The starting design is a 72-residue minibinder with three helices, the first two of which lie against its target, a PTS sugar transporter subunit IIA from Ectothiorhodospiraceae. All structures and binding effects described here are predicted by computation, and none has been measured.

Target sequence: MSLIEDILAPESVLCDVPATSRKRALQALAETLTRACEDDRLSDSGVVFDRLIEREHHGSTGIGQGCALPHACIEGVSCACAVFLQLAEGVDFDAPDGDPVDIVFGLLLPRISEEDNRRHLEVLAQIARLLSDRELRESLRSSSEPGQIRRIIVDAARKEGEEGGGSSAKG

Starting design: MEREREREFREILIIIIALYRQFIVDGLIKNEEDFEEVLEWVRKIMKELGLEDEVYFEELERVMKEFLEEVQ

This is the structural model for those sequences.
């Protein structure tokens, strides 16, 4: 089971999200993350929203090609959780290539230990690596069904893990 | 063929640099050991994506070092 499969619940994938600005996209993300994260400390989406906004102000989380990785660390949160939003229309995220963002892959991450820092890096890198695949992005954009979108993401994450370890096992 | 490969590199370069900047903003690169770990990761990603030519990696490493020195 891949790390993304563990943290991206089926209910954490939304399509056709009607956000008209980065702030609205982060608000929708905060609301969804609050529902997805099973931590008693995260009962208020306003707190999650404030952390996402604060992080975004330190530097855009857009990575190019219509994708952004908004994220926040919240002290005391014990486990990572993820949300995938497909926006109804592209939204300006101040992305490095100037393209509007319609794929938002958001995260809440624990920041308790050095091991959490390494997992923070690994999760962001894995997601960015998946989204660097043009065919994957096209598959995601051609689907309007959350279950299918989640399967596309999880299958892609498994294949990368299996190719690294699976090629050795087969050979 | 060469132009398509250069375009792929530039698209991926933008993503990797954007991710690297986020690591810096997040405070995940605190010392030389952390930076070297990120470089090993970048090399692994580029290899998996078929961008194994050392000139691509050397260019990316140079940009990453310059940015790290700027923020320090």
């Amino acid at each position: 089971m891949s790390l993304i499969e563990d943290i991206l619940a089926p209910e954490s994938v939304l399509c056709d999200v009607p956000a008209t600005s980065r702030k609205r996209a982060l608000q929708a993300l905060a609301e969804t993350l609050t529902r997805a994260c099973e931590d008693d400390r995260l009962s208020d989406s306003g707190v999650v929203f404030d952390r996402l906004i604060e992080r975004e102000h330190h530097g855009s989380t857009g990575i190019g090609q219509g994708c952004a990785l908004p994220h926040a660390c919240i002290e005391g949160v014990s486990c990572a959780c993820a949300v995938f939003l497909q926006l109804a229309e592209g939204v300006d995220f101040d992305a490095p290539d100037g393209d509007p963002v319609d794929i938002v892959f958001g995260l809440l991450l624990p920041r308790i230990s050095e091991e959490d820092n390494r997992r923070h890096l690994e999760v962001l890198a894995q997601i960015a690596r998946l989204l660097s695949d043009r065919e994957l992005r096209e598959s995601l954009r051609s689907s309007s069904e959350p279950g299918q979108i989640r399967r596309i993401i999880v299958d892609a994450a498994r294949k990368e893990g299996e190719e690294g370890g699976g090629s050795s096992a087969k050979g | 063929m060469e132009r398509e490969r250069e375009r792929e590199f530039r698209e991926i370069l933008i993503i990797i640099i954007a991710l690297y900047r986020q690591f810096i903003v997040d405070g995940l690169i605190k010392n030389e050991e952390d930076f070297e770990e990120v470089l090993e990761w970048v090399r692994k990603i580029m290899k998996e994506l078929g961008l194994e030519d050392e000139v691509y990696f050397e260019e990316l490493e140079r940009v990453m070092k310059e940015f790290l020195e700027e923020v320090q």

Binder helix 1 supplies most of the interface. Its I14, I15 and A18 rest on target loops, I14 against P96 and D97 and the other two against I63. Binder L19 and F23 cover a hydrophobic stretch of target helix formed by L121, L124, A125 and A128. At the end of helix 1, binder D26 forms a salt bridge with target R55 and hydrogen bonds with target H71 and H120. From helix 2, binder W41 leans on target E122 and A125, and binder E48 pairs with target R129. Every substitution below is in the binder.

The first step makes E8R/F23L/K44R, and predicted affinity is higher. In helix 1, the smaller L23 keeps contact with target L121 but loses the phenylalanine's reach to L124. R44 in helix 2 only grazes target R129, and position 8 in helix 1 has no lasting contact before or after. Elsewhere, binder E11 gains a salt bridge with target R137 and binder L49 settles against target S132 and D133, so a small shift in seating may be what helps. No single substitution can be credited, and all three pass into the running best.

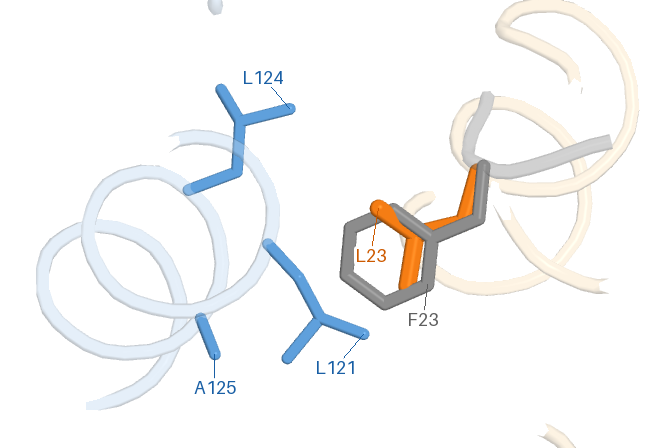
F23L beside target L121, L124 and A125, with the old side chain in gray, the new one in orange and target residues in blue. These views use one predicted model apiece and draw its polar contacts as dashes; only those that persist from model to model count as bonds in the text.

With L23E/E48D, the binder is predicted to bind much more weakly, and it has no reliable placement on the target. L23 lay against target L121, a greasy neighbor poorly suited to a carboxylate. E48 formed a salt bridge with target R129, which the shorter aspartate may struggle to reach. Either could be responsible, and the pair is dropped.

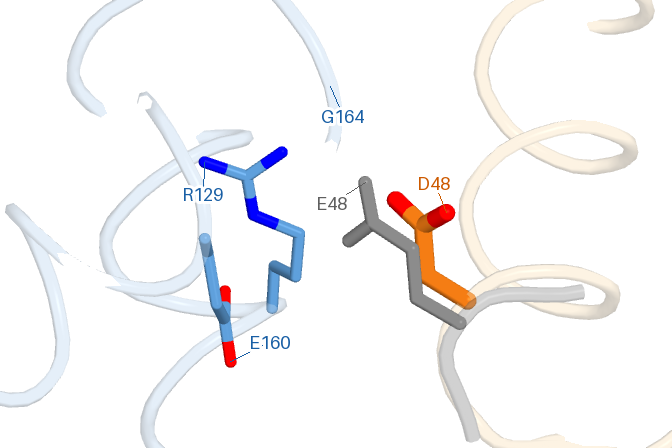
E48D near target R129 and E160, with the variant laid onto the earlier design's pose.

Next comes I15Y/L23M/D26L, for which predicted affinity is far lower and the binding mode uncertain. I15 fitted among target I63, Q65 and S132, where tyrosine may be too bulky. Leucine at 26 cannot make the aspartate's salt bridge to target R55 or its hydrogen bonds to H71 and H120. Methionine in place of L23, beside target L121, looks the mildest change, but it is not tested alone. The running best stands.

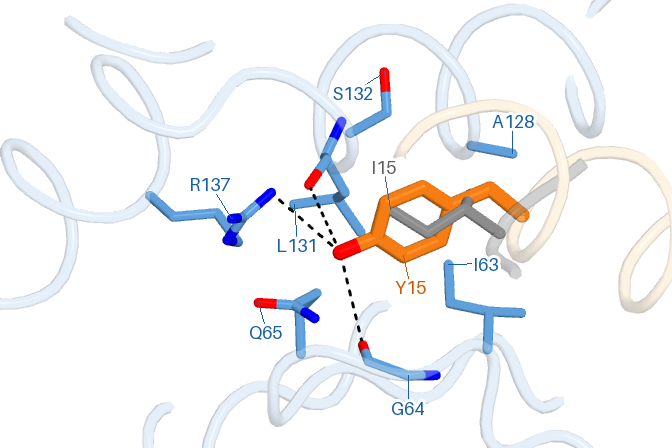
I15Y among target I63, Q65, A128 and S132.

R7A/L49W lowers predicted affinity. Alanine at 7, in helix 1, removes a positive charge from the vicinity of target R134, which would ordinarily help. In helix 2, W49 hydrogen-bonds to target S132 but gives up the leucine's packing against S132 and D133. The large indole may fit this spot poorly, although its effect cannot be separated from that of R7A. Neither is kept.

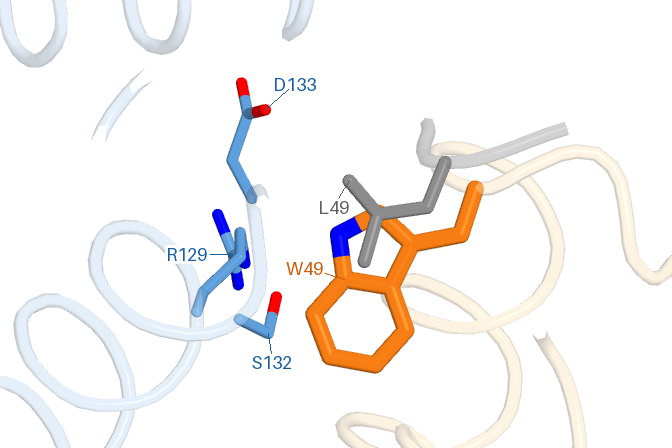
L49W beside target R129, S132 and D133.

The step I12L/I14T/D26R gives a design predicted to bind far more weakly, with no dependable pose. In helix 1, I12 only brushed target S132, while I14 covered target P96 and D97. The likeliest culprit is the charge reversal at 26, which sets an arginine opposite target R55 where the aspartate had paired with it. All three are discarded.

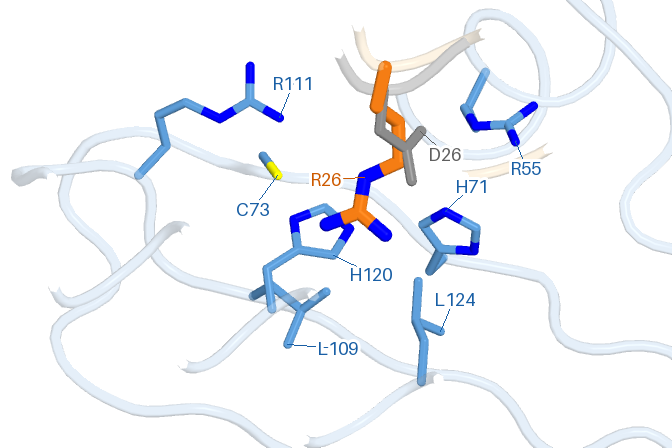
D26R facing target R55, H71 and H120, with the variant superimposed on the earlier design's pose.

For L49F/V63K, predicted affinity is higher. F49 lies against target S132 and D133 as the leucine did, perhaps covering them better with its flat ring. Binder position 63, in helix 3, stays out of contact with the target. Binder I15 gains contact with target A128, while binder W41 loses target L121 and E122. This variant becomes the running best.

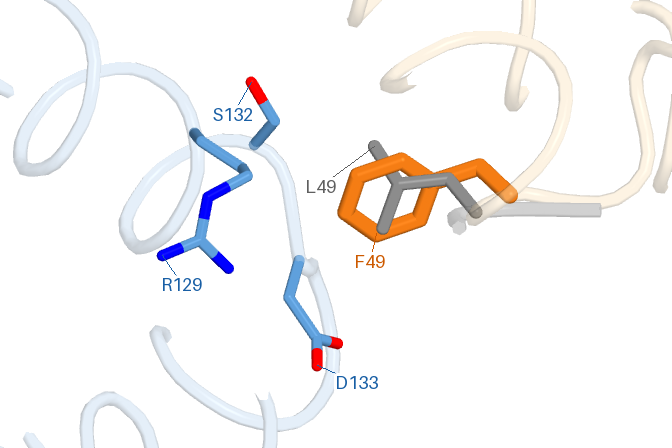
L49F next to target R129, S132 and D133.

E11K/I14T/L19G sends predicted affinity sharply lower and leaves the pose unresolved. In helix 1, lysine replaces a glutamate that touched target Q65 and paired with target R137, and threonine offers target P96 less hydrophobic surface. Glycine removes the side chain that covered target L124, A125 and A128, and it also tends to destabilize a helix. L19G is therefore a strong suspect, and none of the three goes forward.

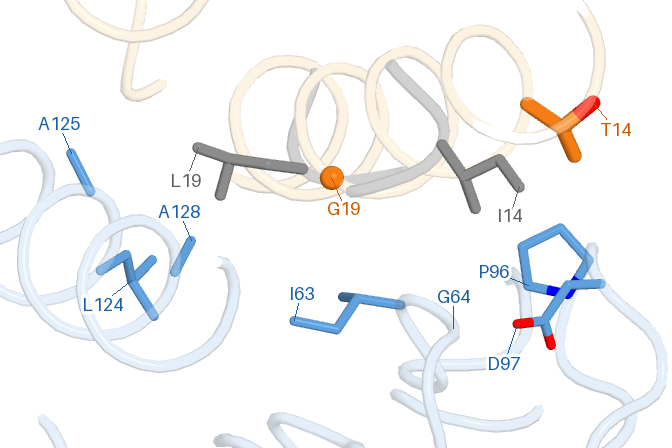
I14T and L19G with target P96, D97, L124, A125 and A128.

The variant I15Q/V25L/K30A is predicted to bind much more weakly, and its position on the target is unclear. I15 was nestled among target I63, Q65, A128 and S132, where burying a polar amide is probably costly. V25, late in helix 1, touched target R55 and H58, and leucine changes the shape presented there. Binder K30, in the following loop, had no persistent contact to lose in the running best, which is retained.

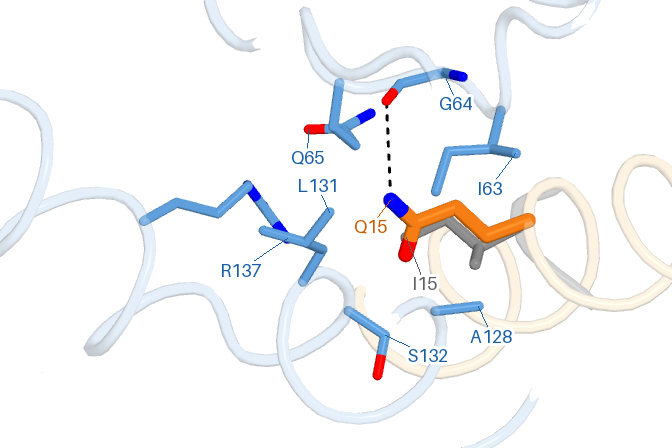
I15Q surrounded by target I63, Q65, A128 and S132.

After E11F/V25Q/F49Y, predicted affinity is far lower and no trustworthy pose emerges. Phenylalanine puts a rigid ring where E11 met target Q65 and R137. Glutamine replaces the compact V25 against target R55 and H58, and tyrosine adds a hydroxyl to the ring lying on target S132 and D133. The blame cannot be divided, and the set is left behind.

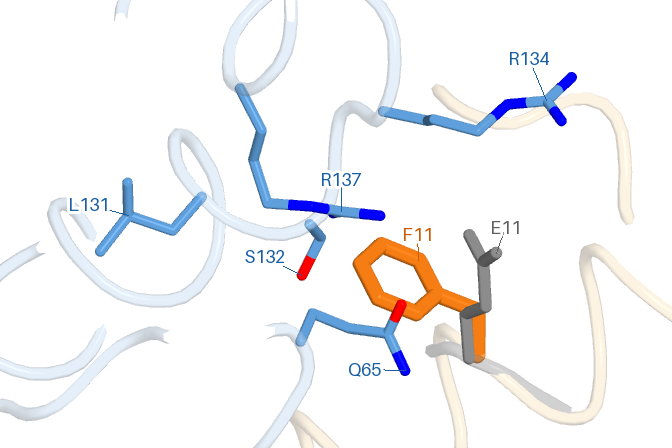
E11F near target Q65, R134 and R137, with the variant placed on the earlier design's pose.

E4W/F49L is predicted to bind more weakly. Position 4, early in helix 1, makes no lasting contact with either side chain. L49 still touches target S132 and D133, but binder I15 loses the contact with target A128 that arrived with F49. Together with the earlier L49F step, this suggests that phenylalanine suits the site better than leucine. The running best keeps E4 and F49.

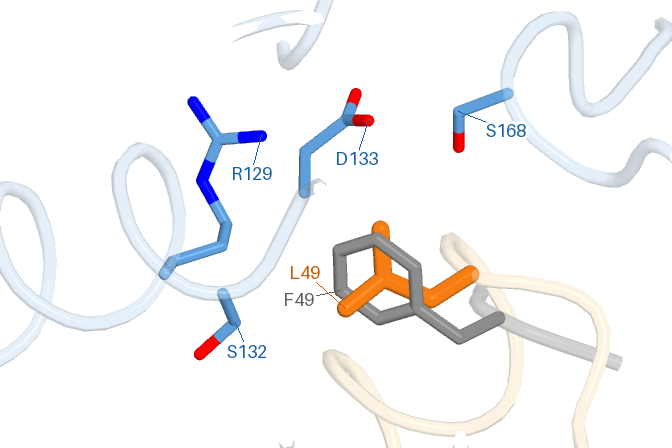
F49L alongside target R129, S132 and D133.

Combining E11F/E48R makes predicted affinity much lower, with no well-defined docking. Arginine at 48 turns a salt bridge with target R129 into a likely repulsion, and any attraction to nearby target E160 does not appear to compensate. F11 again removes the pairing with target R137, so the two effects are confounded. Both substitutions are set aside.

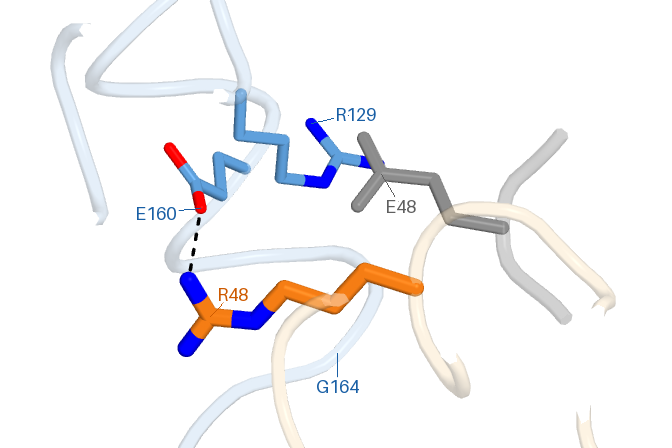
E48R near target R129 and E160.

With V25I/F49N, the design is predicted to bind more tightly. I25 keeps the valine's branched shape and its contacts with target R55 and H58, while adding a carbon. N49 trades ring packing for a hydrogen bond to target S132. W49 made such a bond too, so the asparagine's small size may matter as well. Binder Q22 shifts its hydrogen bonding from the backbone of target T61 to R55 and the backbone of S60. Binder I12 gains contact with target S132, and binder I15 loses target A128. Both substitutions join the running best.

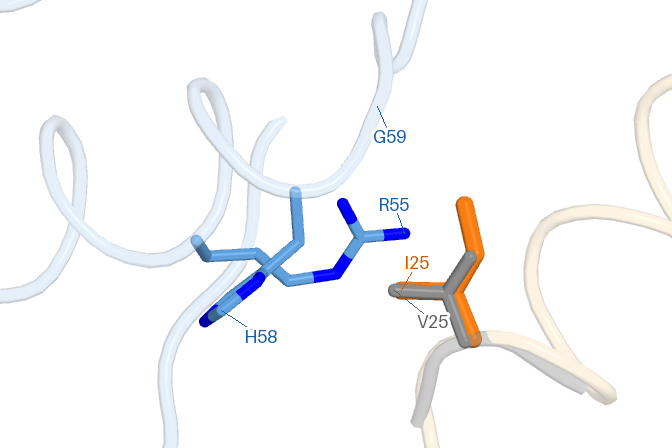
V25I against target R55, H58 and G59.

The next step is E11M/Y20L/Q22I, all in helix 1, and predicted affinity is higher. M11 keeps contact with target Q65 but gives up salt bridges with target R134 and R137. I22 likewise stays against target T61 while losing the hydrogen bonds to R55 and S60. Position 20 does not engage the target in either form, and binder D26 regains packing against target H71. These contacts do not readily explain the gain, though nonpolar side chains may cost less to strip of water. The lost polar bonds seem dispensable, and all three substitutions are carried forward.

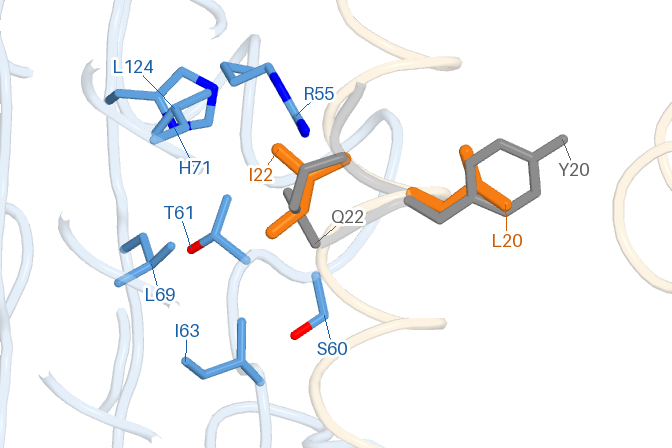
Q22I and Y20L, shown with target R55, S60, T61 and H71.

I29V/N49F leads to lower predicted affinity. Binder position 29, in the loop, has no lasting target contact as either residue. F49 exchanges the hydrogen bond to target S132 for packing against S132 and D133. Farther away, binder L23 loses target L124, and binder E37 moves off target L121 and E122, hinting that the binder sits differently. The running best is unchanged.

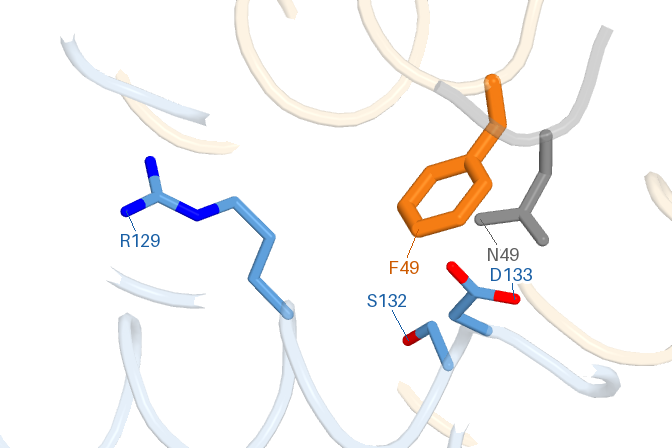
N49F beside target R129, S132 and D133.

The pair E40A/N49F is also predicted to bind more weakly. Position 40 in helix 2 is out of contact before and after. F49 again gives up the hydrogen bond to target S132, and binder L23 and E37 lose the same contacts. The same result with a different companion points to N49F as the cause, and the pair is not adopted.

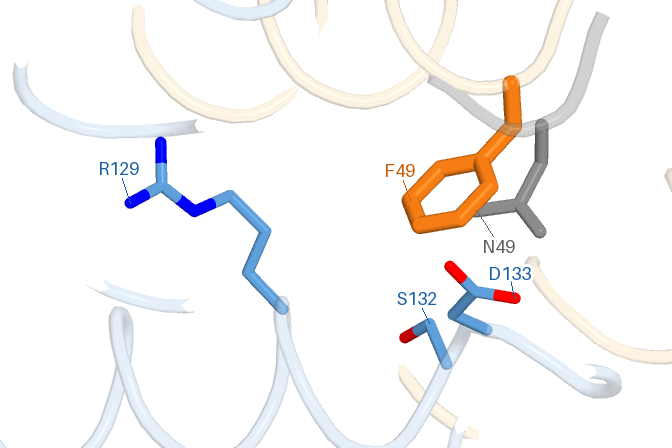
N49F with target R129, S132 and D133 around it.

For I14T/N49F, predicted affinity is lower. T14 keeps target P96 but no longer reaches D97, and F49 again replaces the hydrogen bond to target S132 with packing. Binder E37 loses target L121 and binder W41 loses target Q126, although binder D26 gains a backbone hydrogen bond with target R111. The pose survives, which suggests that I14T alone did not cause the much larger losses in the earlier steps containing it. Neither substitution is retained.

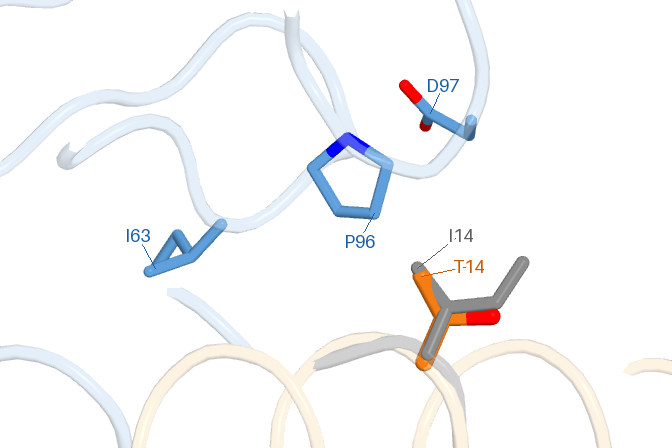
I14T beside target I63, P96 and D97.

The best design overall is the one reached with E11M/Y20L/Q22I. It differs from the start by E8R/E11M/Y20L/Q22I/F23L/V25I/K44R/L49N/V63K and is predicted to bind much more tightly, with a well-defined modelled interface.

Final design: MERERERRFRMILIIIIALLRILIIDGLIKNEEDFEEVLEWVRRIMKENGLEDEVYFEELERKMKEFLEEVQ

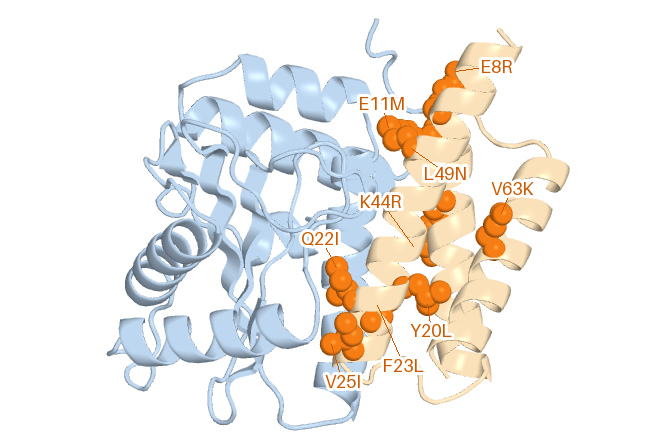
The whole final complex, with the target in pale blue, the binder in pale orange and side chains that differ from the start as orange spheres.

Against this target, the predictions favor a mostly hydrophobic face on binder helix 1. I14 covers target P96 and D97, I15 and A18 meet target I63, and L19 and L23 cover the target surface from L121 to A128, helped by binder L28 and W41. Branched aliphatic side chains suit binder positions 22 and 25, beside target T61, R55 and H58, and a flexible methionine serves at 11, beside target Q65.

Around that face, the predictions favor a few well-placed polar groups: binder D26 for target R55, H71 and H120, binder E48 for target R129, and the small amide of binder N49 for target S132. The final model also pairs binder K30 with target E114 and binder R44 with target E160. Since substitutions were always made in groups, the warnings are inferences. The predictions argue against positive charge at binder positions 26 and 48, removal of the aspartate at 26, bulky or polar residues at 15, glycine at 19, an acid at 23, phenylalanine at 11, and an aromatic ring in place of N49.